Scientist: The target is a bacterial YegP family protein, or possibly one domain of it, and the binder is a nanobody.

Target sequence: MSAYFKLFKASNGQYFFTLHSSGNHETVLNASETYHTKQGAQNGIDSVKSNAPAASNYTKQTDASGQYRFRLQAQNNKAIGVSEAYTTAQNRDNGITWVMNNAPGATTVDHT

Starting nanobody: QVQLQESGGGLVQAGGSLRLSCAASGSILLIPKMGWYRQAPGKQRELVAAITFTGRIIYANSVKGRFTISRDNAANTVYLQMNSLKPEDTAVYYCNVEIFDDSGRFQEYWGQGTQVTVSS

The two are predicted to dock like this:
């Protein structure tokens, strides 16, 4: 099962990325913010790839509705990605493992 | 700072139709993904359908061919047309939106839920 990033330009001129599973094409990770330039968004993708392998870069949250999420952080503790919502903590933890294993080798599909 | 307005739920006979809507308003730069989840008593909340700002659509297997999701980007509104309803579709339906706010930060919002009841 491989993974890919999508890189987008929104109608307002800003850029963002998403990380997807190739098997079901579901979004696994969203950029935690938009970027003013395409290169900024690409740097964000590269940061996800480089930070994904280390479990210590992940933080776990439960939102107010009881859904589970994780965030991937850069070494300066800045969030670079926010997961989809999961209905169980186990599925959220499986999502972390999936990102750790699959994001570093993912290719980018440029939709800009 | 973002508000969700859900509507369209209610009681319907099996085989009937309902259309849910959810309008997002407030501090919104763009909305990458909108969708619907549902939760029946004693069950986990599950994805029903989602639609991205590029128009890519995901359906749960249990609703494929009966439900249609769409969005109106000018109105920041997502719709769920539910046809051929079954008693098994009875649940509280929740709107879910993923948003970049005016500062460019990713945020997620959930609606309060709307009850859909399908009588046999």
């Amino acid at each position: 099962m491989s993974a890919y990033f999508k890189l987008f330009k929104a109608s307002n001129g800003q850029y963002f990325f998403t990380l997807h599973s190739s098997g079901n094409h579901e979004t696994v990770l969203n950029a935690s913010e938009t970027y003013h330039t395409k290169q900024g968004a690409q740097n964000g993708i590269d940061s996800v790839k480089s930070n994904a392998p280390a479990a210590s870069n992940y933080t776990k949250q439960t939102d107010a509705s009881g859904q589970y999420r994780f965030r991937l952080q850069a070494q300066n503790n800045k969030a670079i990605g926010v997961s989809e919502a999961y209905t169980t903590a186990q599925n959220r933890d499986n999502g972390i493992t999936w990102v750790m294993n699959n994001a570093p080798g993912a290719t980018t599909v440029d939709h800009t | 700072q973002v508000q969700l307005q859900e509507s369209g739920g209610g009681l319907v006979q099996a085989g009937g139709s309902l259309r849910l809507s959810c309008a997002a308003s407030g501090s919104i730069l763009l909305i990458p993904k909108m969708g619907w989840y549902r939760q029946a008593p004693g069950k986990q909340r599950e994805l029903v359908a989602a639609i991205t700002f590029t128009g890519r659509i995901i359906y749960a297997n249990s609703v494929k061919g009966r439900f249609t999701i769409s969005r109106d980007n000018a109105a920041n509104t997502v719709y769920l047309q539910m046809n051929s309803l079954k008693p098994e579709d009875t649940a509280v339906y929740y709107c879910n939106v993923e948003i970049f706010d005016d500062s460019g930060r990713f945020q997620e919002y959930w609606g309060q839920g709307t009850q859909v009841t399908v009588s046999s």

What is the site like?

Colleague: It spans strands and loops, with aromatic Phe8 and Phe16, a polar stretch from Asn30 to Thr34, and charged Glu26, Asp63 and Arg69. Numbering is sequential along each chain rather than by an antibody scheme. All structures and binding outcomes here are computed, not measured.

Scientist: One candidate changes binder arginine 56 to histidine and glutamate 108 to lysine. Arg56, in CDR2, rests on target His25 near Lys6; Glu108, in CDR3, forms a salt bridge with target Arg69 near Asp63. Would this compromise the hold?

Colleague: Yes, the predicted hold weakens, with no reliable placement of the binder. Lysine may repel Arg69, but this pair cannot separate the two effects.

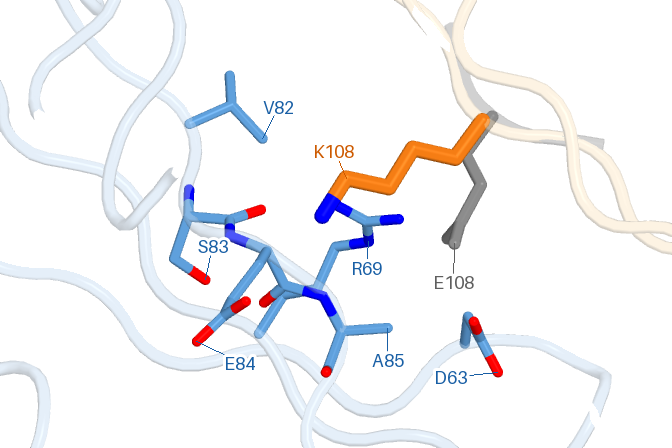
Glutamate 108 to lysine, overlaid on the earlier pose near Asp63 and Arg69, with the old side chain gray, the new one orange and target residues blue. Each close-up shows one of several predicted models, with close polar atoms joined by dashes; the text follows the consensus of the predictions, so the two can differ.

Scientist: Is glutamate 108 to lysine alone, replacing that partner of Arg69, a downgrade from the running best?

Colleague: Yes, a predicted downgrade, again without a dependable pose. Pairing with Arg69 apparently matters more than avoiding the like charge of Asp63. The starting design stays.

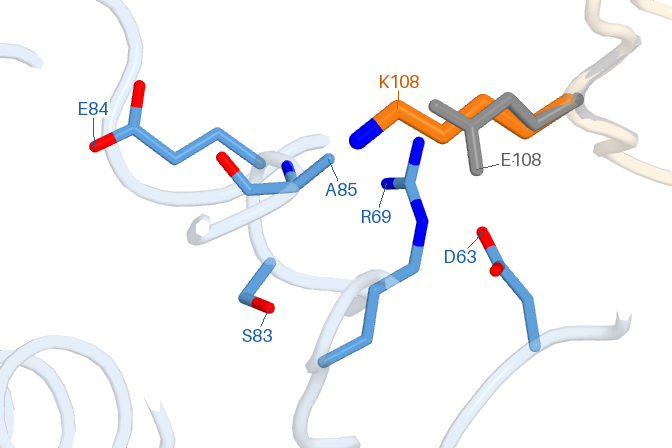
Glutamate 108 to lysine, overlaid on the earlier pose near Asp63 and Arg69.

Scientist: Take isoleucine 99 to leucine with glutamate 108 to aspartate. In CDR3, Ile99 has no steady target contact, while Glu108 pairs with Arg69. Harmful or helpful?

Colleague: Helpful, by prediction, and both carry forward. The shorter Asp108 keeps the salt bridge, still near Asp63, and Leu99 makes no lasting contact. These contacts don't explain the gain, and neither mutation can be credited alone.

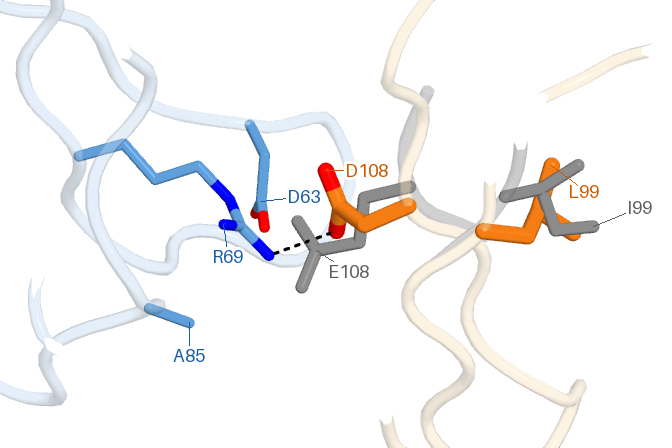
Isoleucine 99 to leucine and glutamate 108 to aspartate, with target Asp63, Arg69 and Ala85.

Scientist: Glu98 in CDR3 also pairs with target Arg69 in the running best. Would glutamate 98 to arginine loosen the hold?

Colleague: Yes, the predicted hold is far weaker, and no convincing pose emerges. An attraction to Arg69 presumably becomes a repulsion.

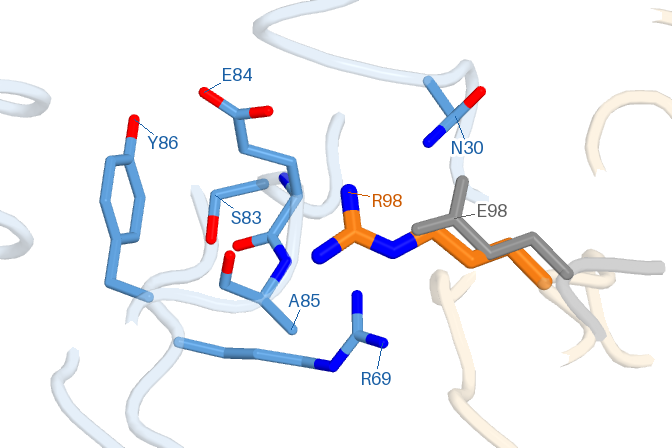
Glutamate 98 to arginine, overlaid on the earlier pose near Asn30, Arg69 and Glu84.

Scientist: Phe106 in CDR3 lies against target Asn30, Ser32 and Val82, with a backbone-to-backbone hydrogen bond to Ser32. Is phenylalanine 106 to leucine a downgrade?

Colleague: Yes, a large predicted one, leaving the placement uncertain. Leucine is hydrophobic too, so the ring's breadth and flatness probably matter.

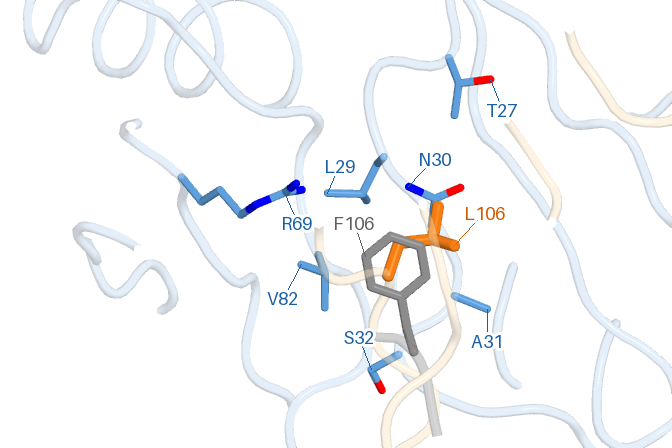
Phenylalanine 106 to leucine, overlaid on the earlier pose near Asn30, Ser32 and Val82.

Scientist: What about leucine 29 to phenylalanine with phenylalanine 106 to asparagine? Leu29, in CDR1, touches target Asn12, and Phe106 covers the patch around Ser32.

Colleague: Very harmful in the prediction, with no trustworthy pose. Small, polar asparagine is probably a poor substitute for the ring, though Phe29 may contribute to the loss.

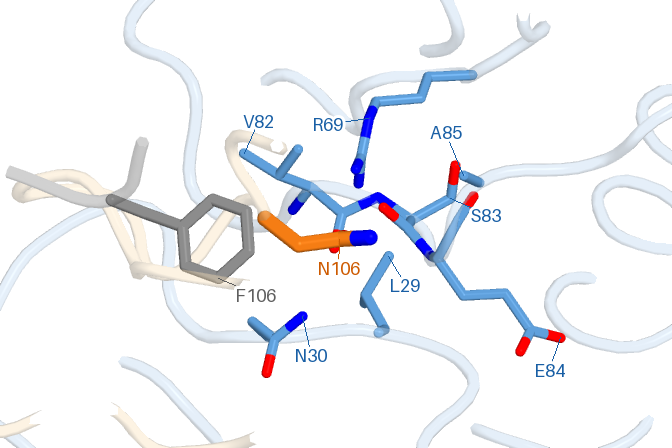
Phenylalanine 106 to asparagine, overlaid on the earlier pose near Asn30, Arg69 and Val82.

Scientist: Would asparagine 96 to serine with phenylalanine 106 to methionine compromise the hold? Asn96, in CDR3, only grazes target Arg69, while Phe106 meets Asn30, Ser32 and Val82.

Colleague: Yes, severely, as modelled, and the pose is unresolved. Flexible methionine may not reproduce a rigid ring's packing, but the serine's share is unknown.

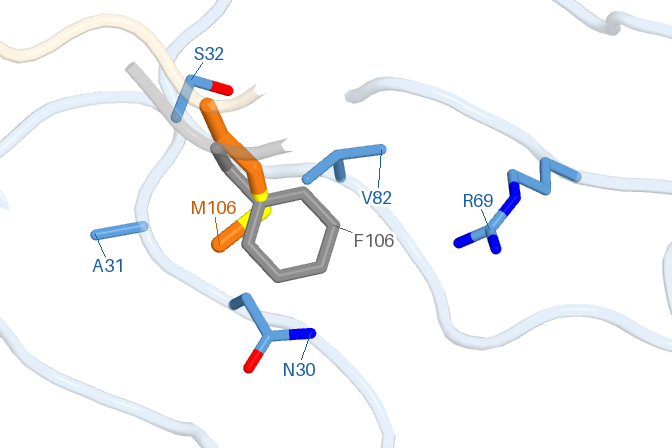
Phenylalanine 106 to methionine, with target Asn30, Ser32 and Val82.

Scientist: Phe100 in CDR3 nestles against target Phe16, Glu33 and Thr34. Should phenylalanine 100 to leucine count as a downgrade?

Colleague: Yes, a steep predicted one, with no secure placement. Leucine likely offers too little surface to span those residues, and it loses the aromatic contact with Phe16.

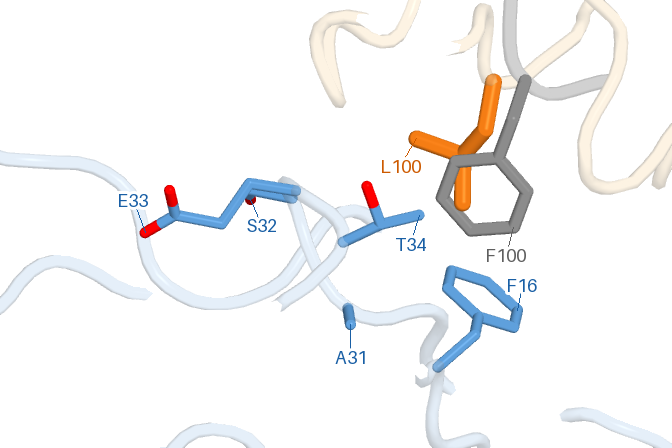
Phenylalanine 100 to leucine, with target Phe16, Glu33 and Thr34.

Scientist: Is phenylalanine 100 to glutamate, at that same patch, harmful or helpful?

Colleague: Strongly harmful, by prediction, and no reliable pose appears. Besides removing the ring, it would put a negative charge beside target Glu33, probably another penalty.

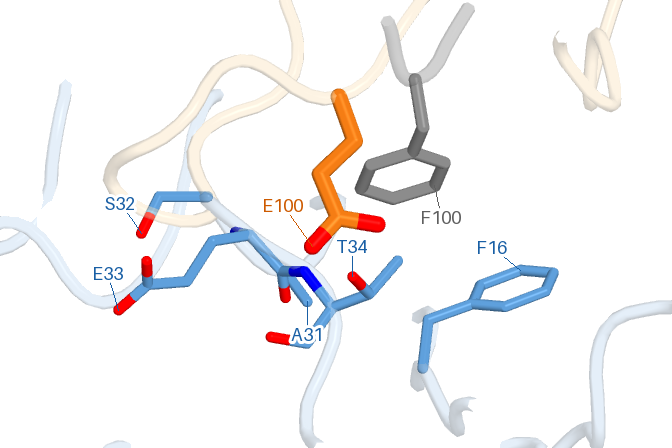
Phenylalanine 100 to glutamate, overlaid on the earlier pose near Phe16, Glu33 and Thr34.

Scientist: Phe53 in CDR2 leans on target Phe8 and Phe16. Would phenylalanine 53 to histidine weaken the hold?

Colleague: Unlikely; the predicted hold stays about the same. His53 meets both target rings, suggesting that a smaller, more polar flat ring suffices. The running best keeps Phe53.

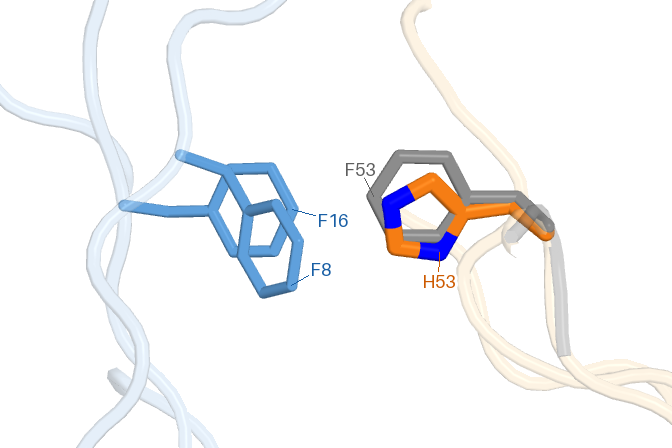
Phenylalanine 53 to histidine, with target Phe8 and Phe16.

Scientist: Is phenylalanine 100 to valine, again facing Phe16, Glu33 and Thr34, a downgrade?

Colleague: Yes, a major predicted one, without a credible pose. Valine, leucine and glutamate all lack the broad ring, the likeliest common cause.

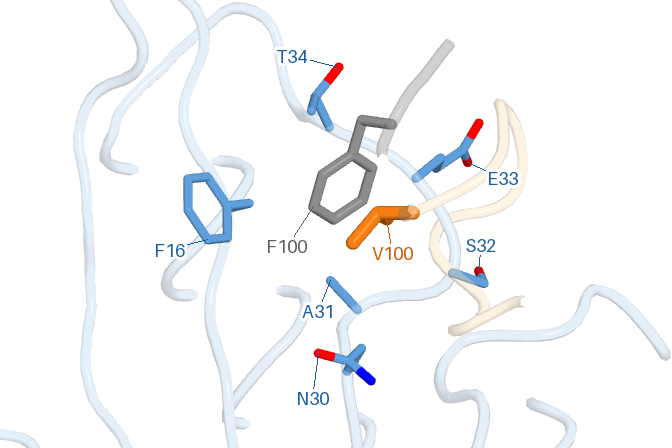
Phenylalanine 100 to valine, overlaid on the earlier pose near Phe16, Glu33 and Thr34.

Scientist: Pro32 in CDR1 touches target Phe16 in the starting design but has no steady contact in the running best. Does proline 32 to leucine harm or help?

Colleague: It helps greatly in the prediction and carries forward. Leu32 reaches Phe16, plausibly because its longer hydrophobic side chain fills space beside the ring. Binder Arg56 also gains a salt bridge to target Glu26, and binder Phe100 picks up target Ala31, so the interface may settle more widely.

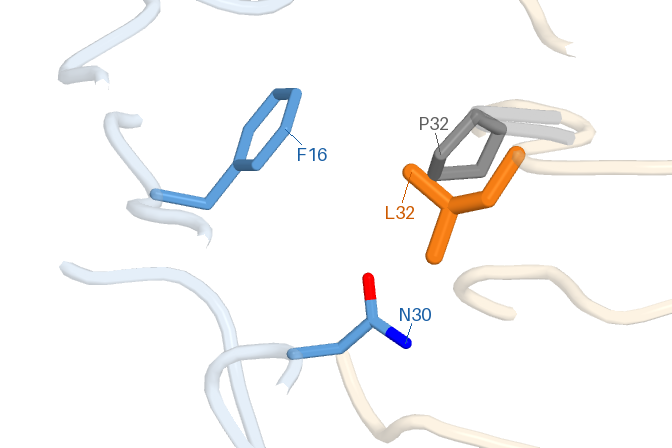
Proline 32 to leucine, with target Phe16 and Asn30.

Scientist: Would leucine 29 to isoleucine, where the binder touches target Asn12, compromise the hold?

Colleague: Probably not; the computed hold is about level. Ile29 only brushes target Ala10 and Asn12, so close packing here seems to matter little. Leu29 stays.

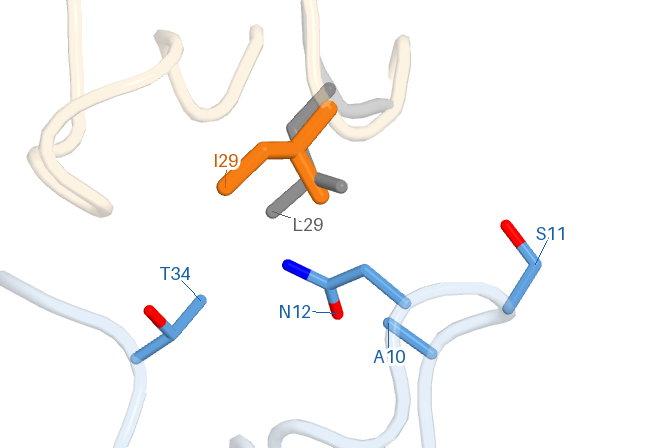
Leucine 29 to isoleucine, with target Ala10, Ser11 and Asn12.

Scientist: Combine leucine 29 to isoleucine, beside Asn12, with phenylalanine 106 to isoleucine, over Asn30, Ser32 and Val82. Is that a downgrade?

Colleague: Yes, a large predicted one, with no dependable placement. Since Ile29 alone is neutral, this points to position 106, where every replacement tried lacks an aromatic ring.

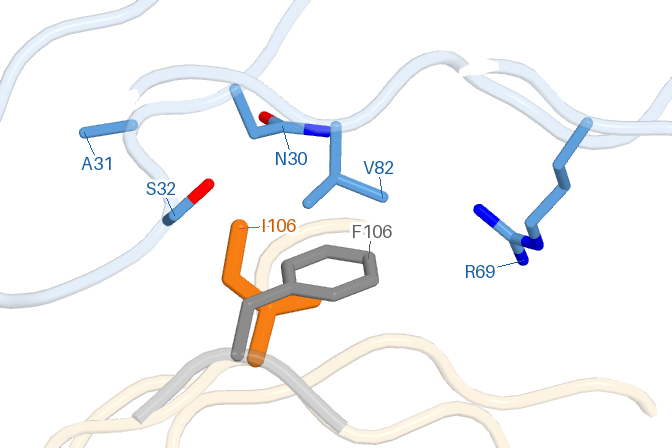
Phenylalanine 106 to isoleucine, with target Asn30, Ser32 and Val82.

Scientist: Ile58 in CDR2 sits against target Glu26. Is isoleucine 58 to arginine harmful or helpful?

Colleague: Helpful, as predicted binding improves, and it joins the running best. Arg58 forms a salt bridge with Glu26, likely suiting that carboxylate better than a hydrocarbon does.

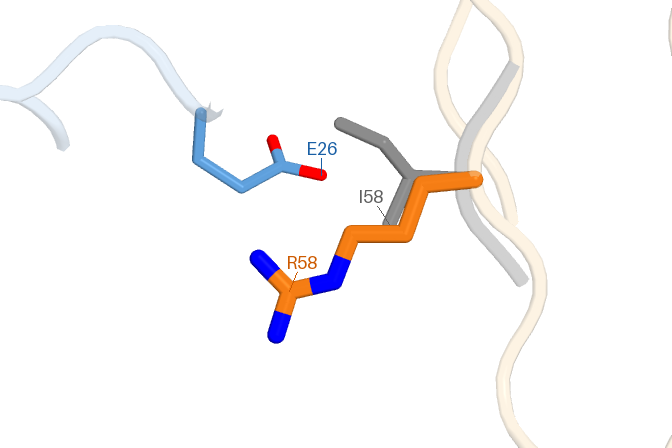
Isoleucine 58 to arginine, with target Glu26.

Scientist: Gly55 in CDR2 makes no steady target contact. Would glycine 55 to aspartate loosen the hold?

Colleague: Unlikely; the modelled hold hardly changes. Asp55 finds no partner either, presumably lying too far from the target. Gly55 stays.

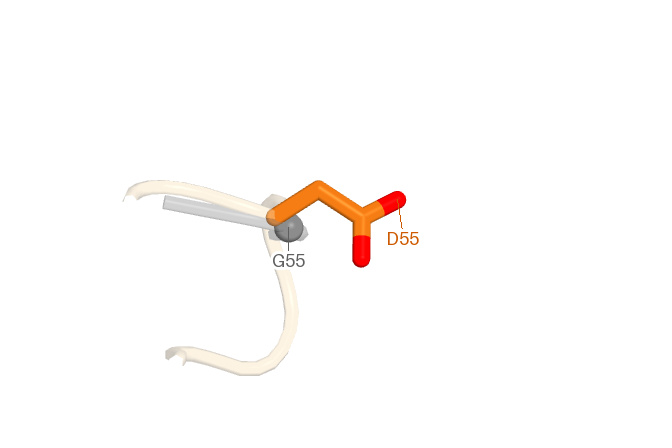
Glycine 55 to aspartate, with no target residue close enough to draw.

Scientist: Gly104 in CDR3 hydrogen-bonds to target Thr34, backbone to backbone. Is glycine 104 to glutamate a downgrade?

Colleague: Yes, a predicted downgrade. Yet Glu104 keeps that bond and adds packing and hydrogen bonds with target Gln14 and His36, so the contacts don't explain it. Perhaps the loop needs glycine's backbone freedom.

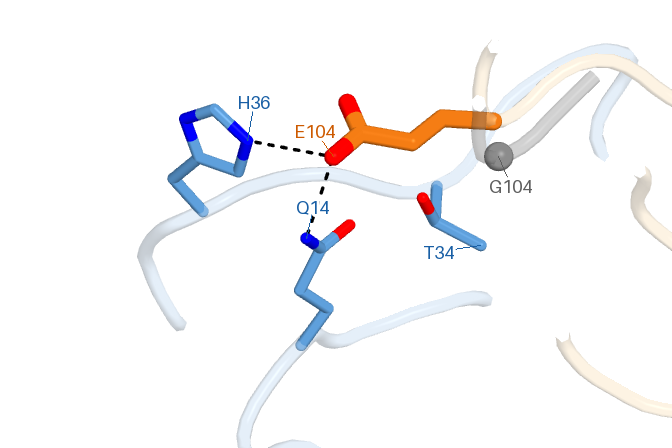
Glycine 104 to glutamate, with target Gln14, Thr34 and His36.

Scientist: Which design is best overall?

Colleague: The one combining proline 32 to leucine, isoleucine 58 to arginine, isoleucine 99 to leucine and glutamate 108 to aspartate. Its predicted binding is far better than the start's, with a confidently modelled interface.

Final nanobody: QVQLQESGGGLVQAGGSLRLSCAASGSILLILKMGWYRQAPGKQRELVAAITFTGRIRYANSVKGRFTISRDNAANTVYLQMNSLKPEDTAVYYCNVELFDDSGRFQDYWGQGTQVTVSS

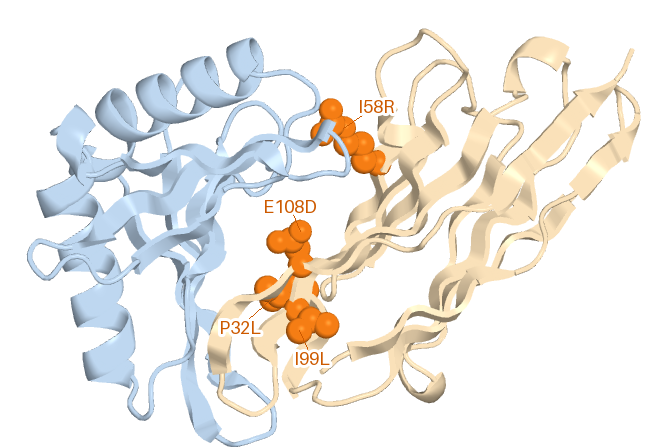
The final complex, with the target pale blue, the binder pale orange and side chains that differ from the start as orange spheres.

Scientist: So what does this target want from a binder?

Colleague: The predictions favor phenylalanine at binder positions 100 and 106, covering target Phe16, the Asn30 to Thr34 stretch and Val82, with backbone bonds from binder positions 104 and 106 to Thr34 and Ser32. Around target Phe16 they favor leucine at 32 and a ring at 53, either phenylalanine or histidine. Charges do best matched: acids at 98 and 108 for target Arg69, and arginine at 58 for target Glu26.

Binder positions 29 and 55 tolerate isoleucine and aspartate respectively, while Leu30, Thr54, Arg56 and framework Tyr37, Arg45 and Trp110 make contacts that no candidate tests alone. The predictions argue against positive charges facing Arg69, non-aromatic replacements at 100 or 106, and glutamate in place of Gly104, despite its extra contacts.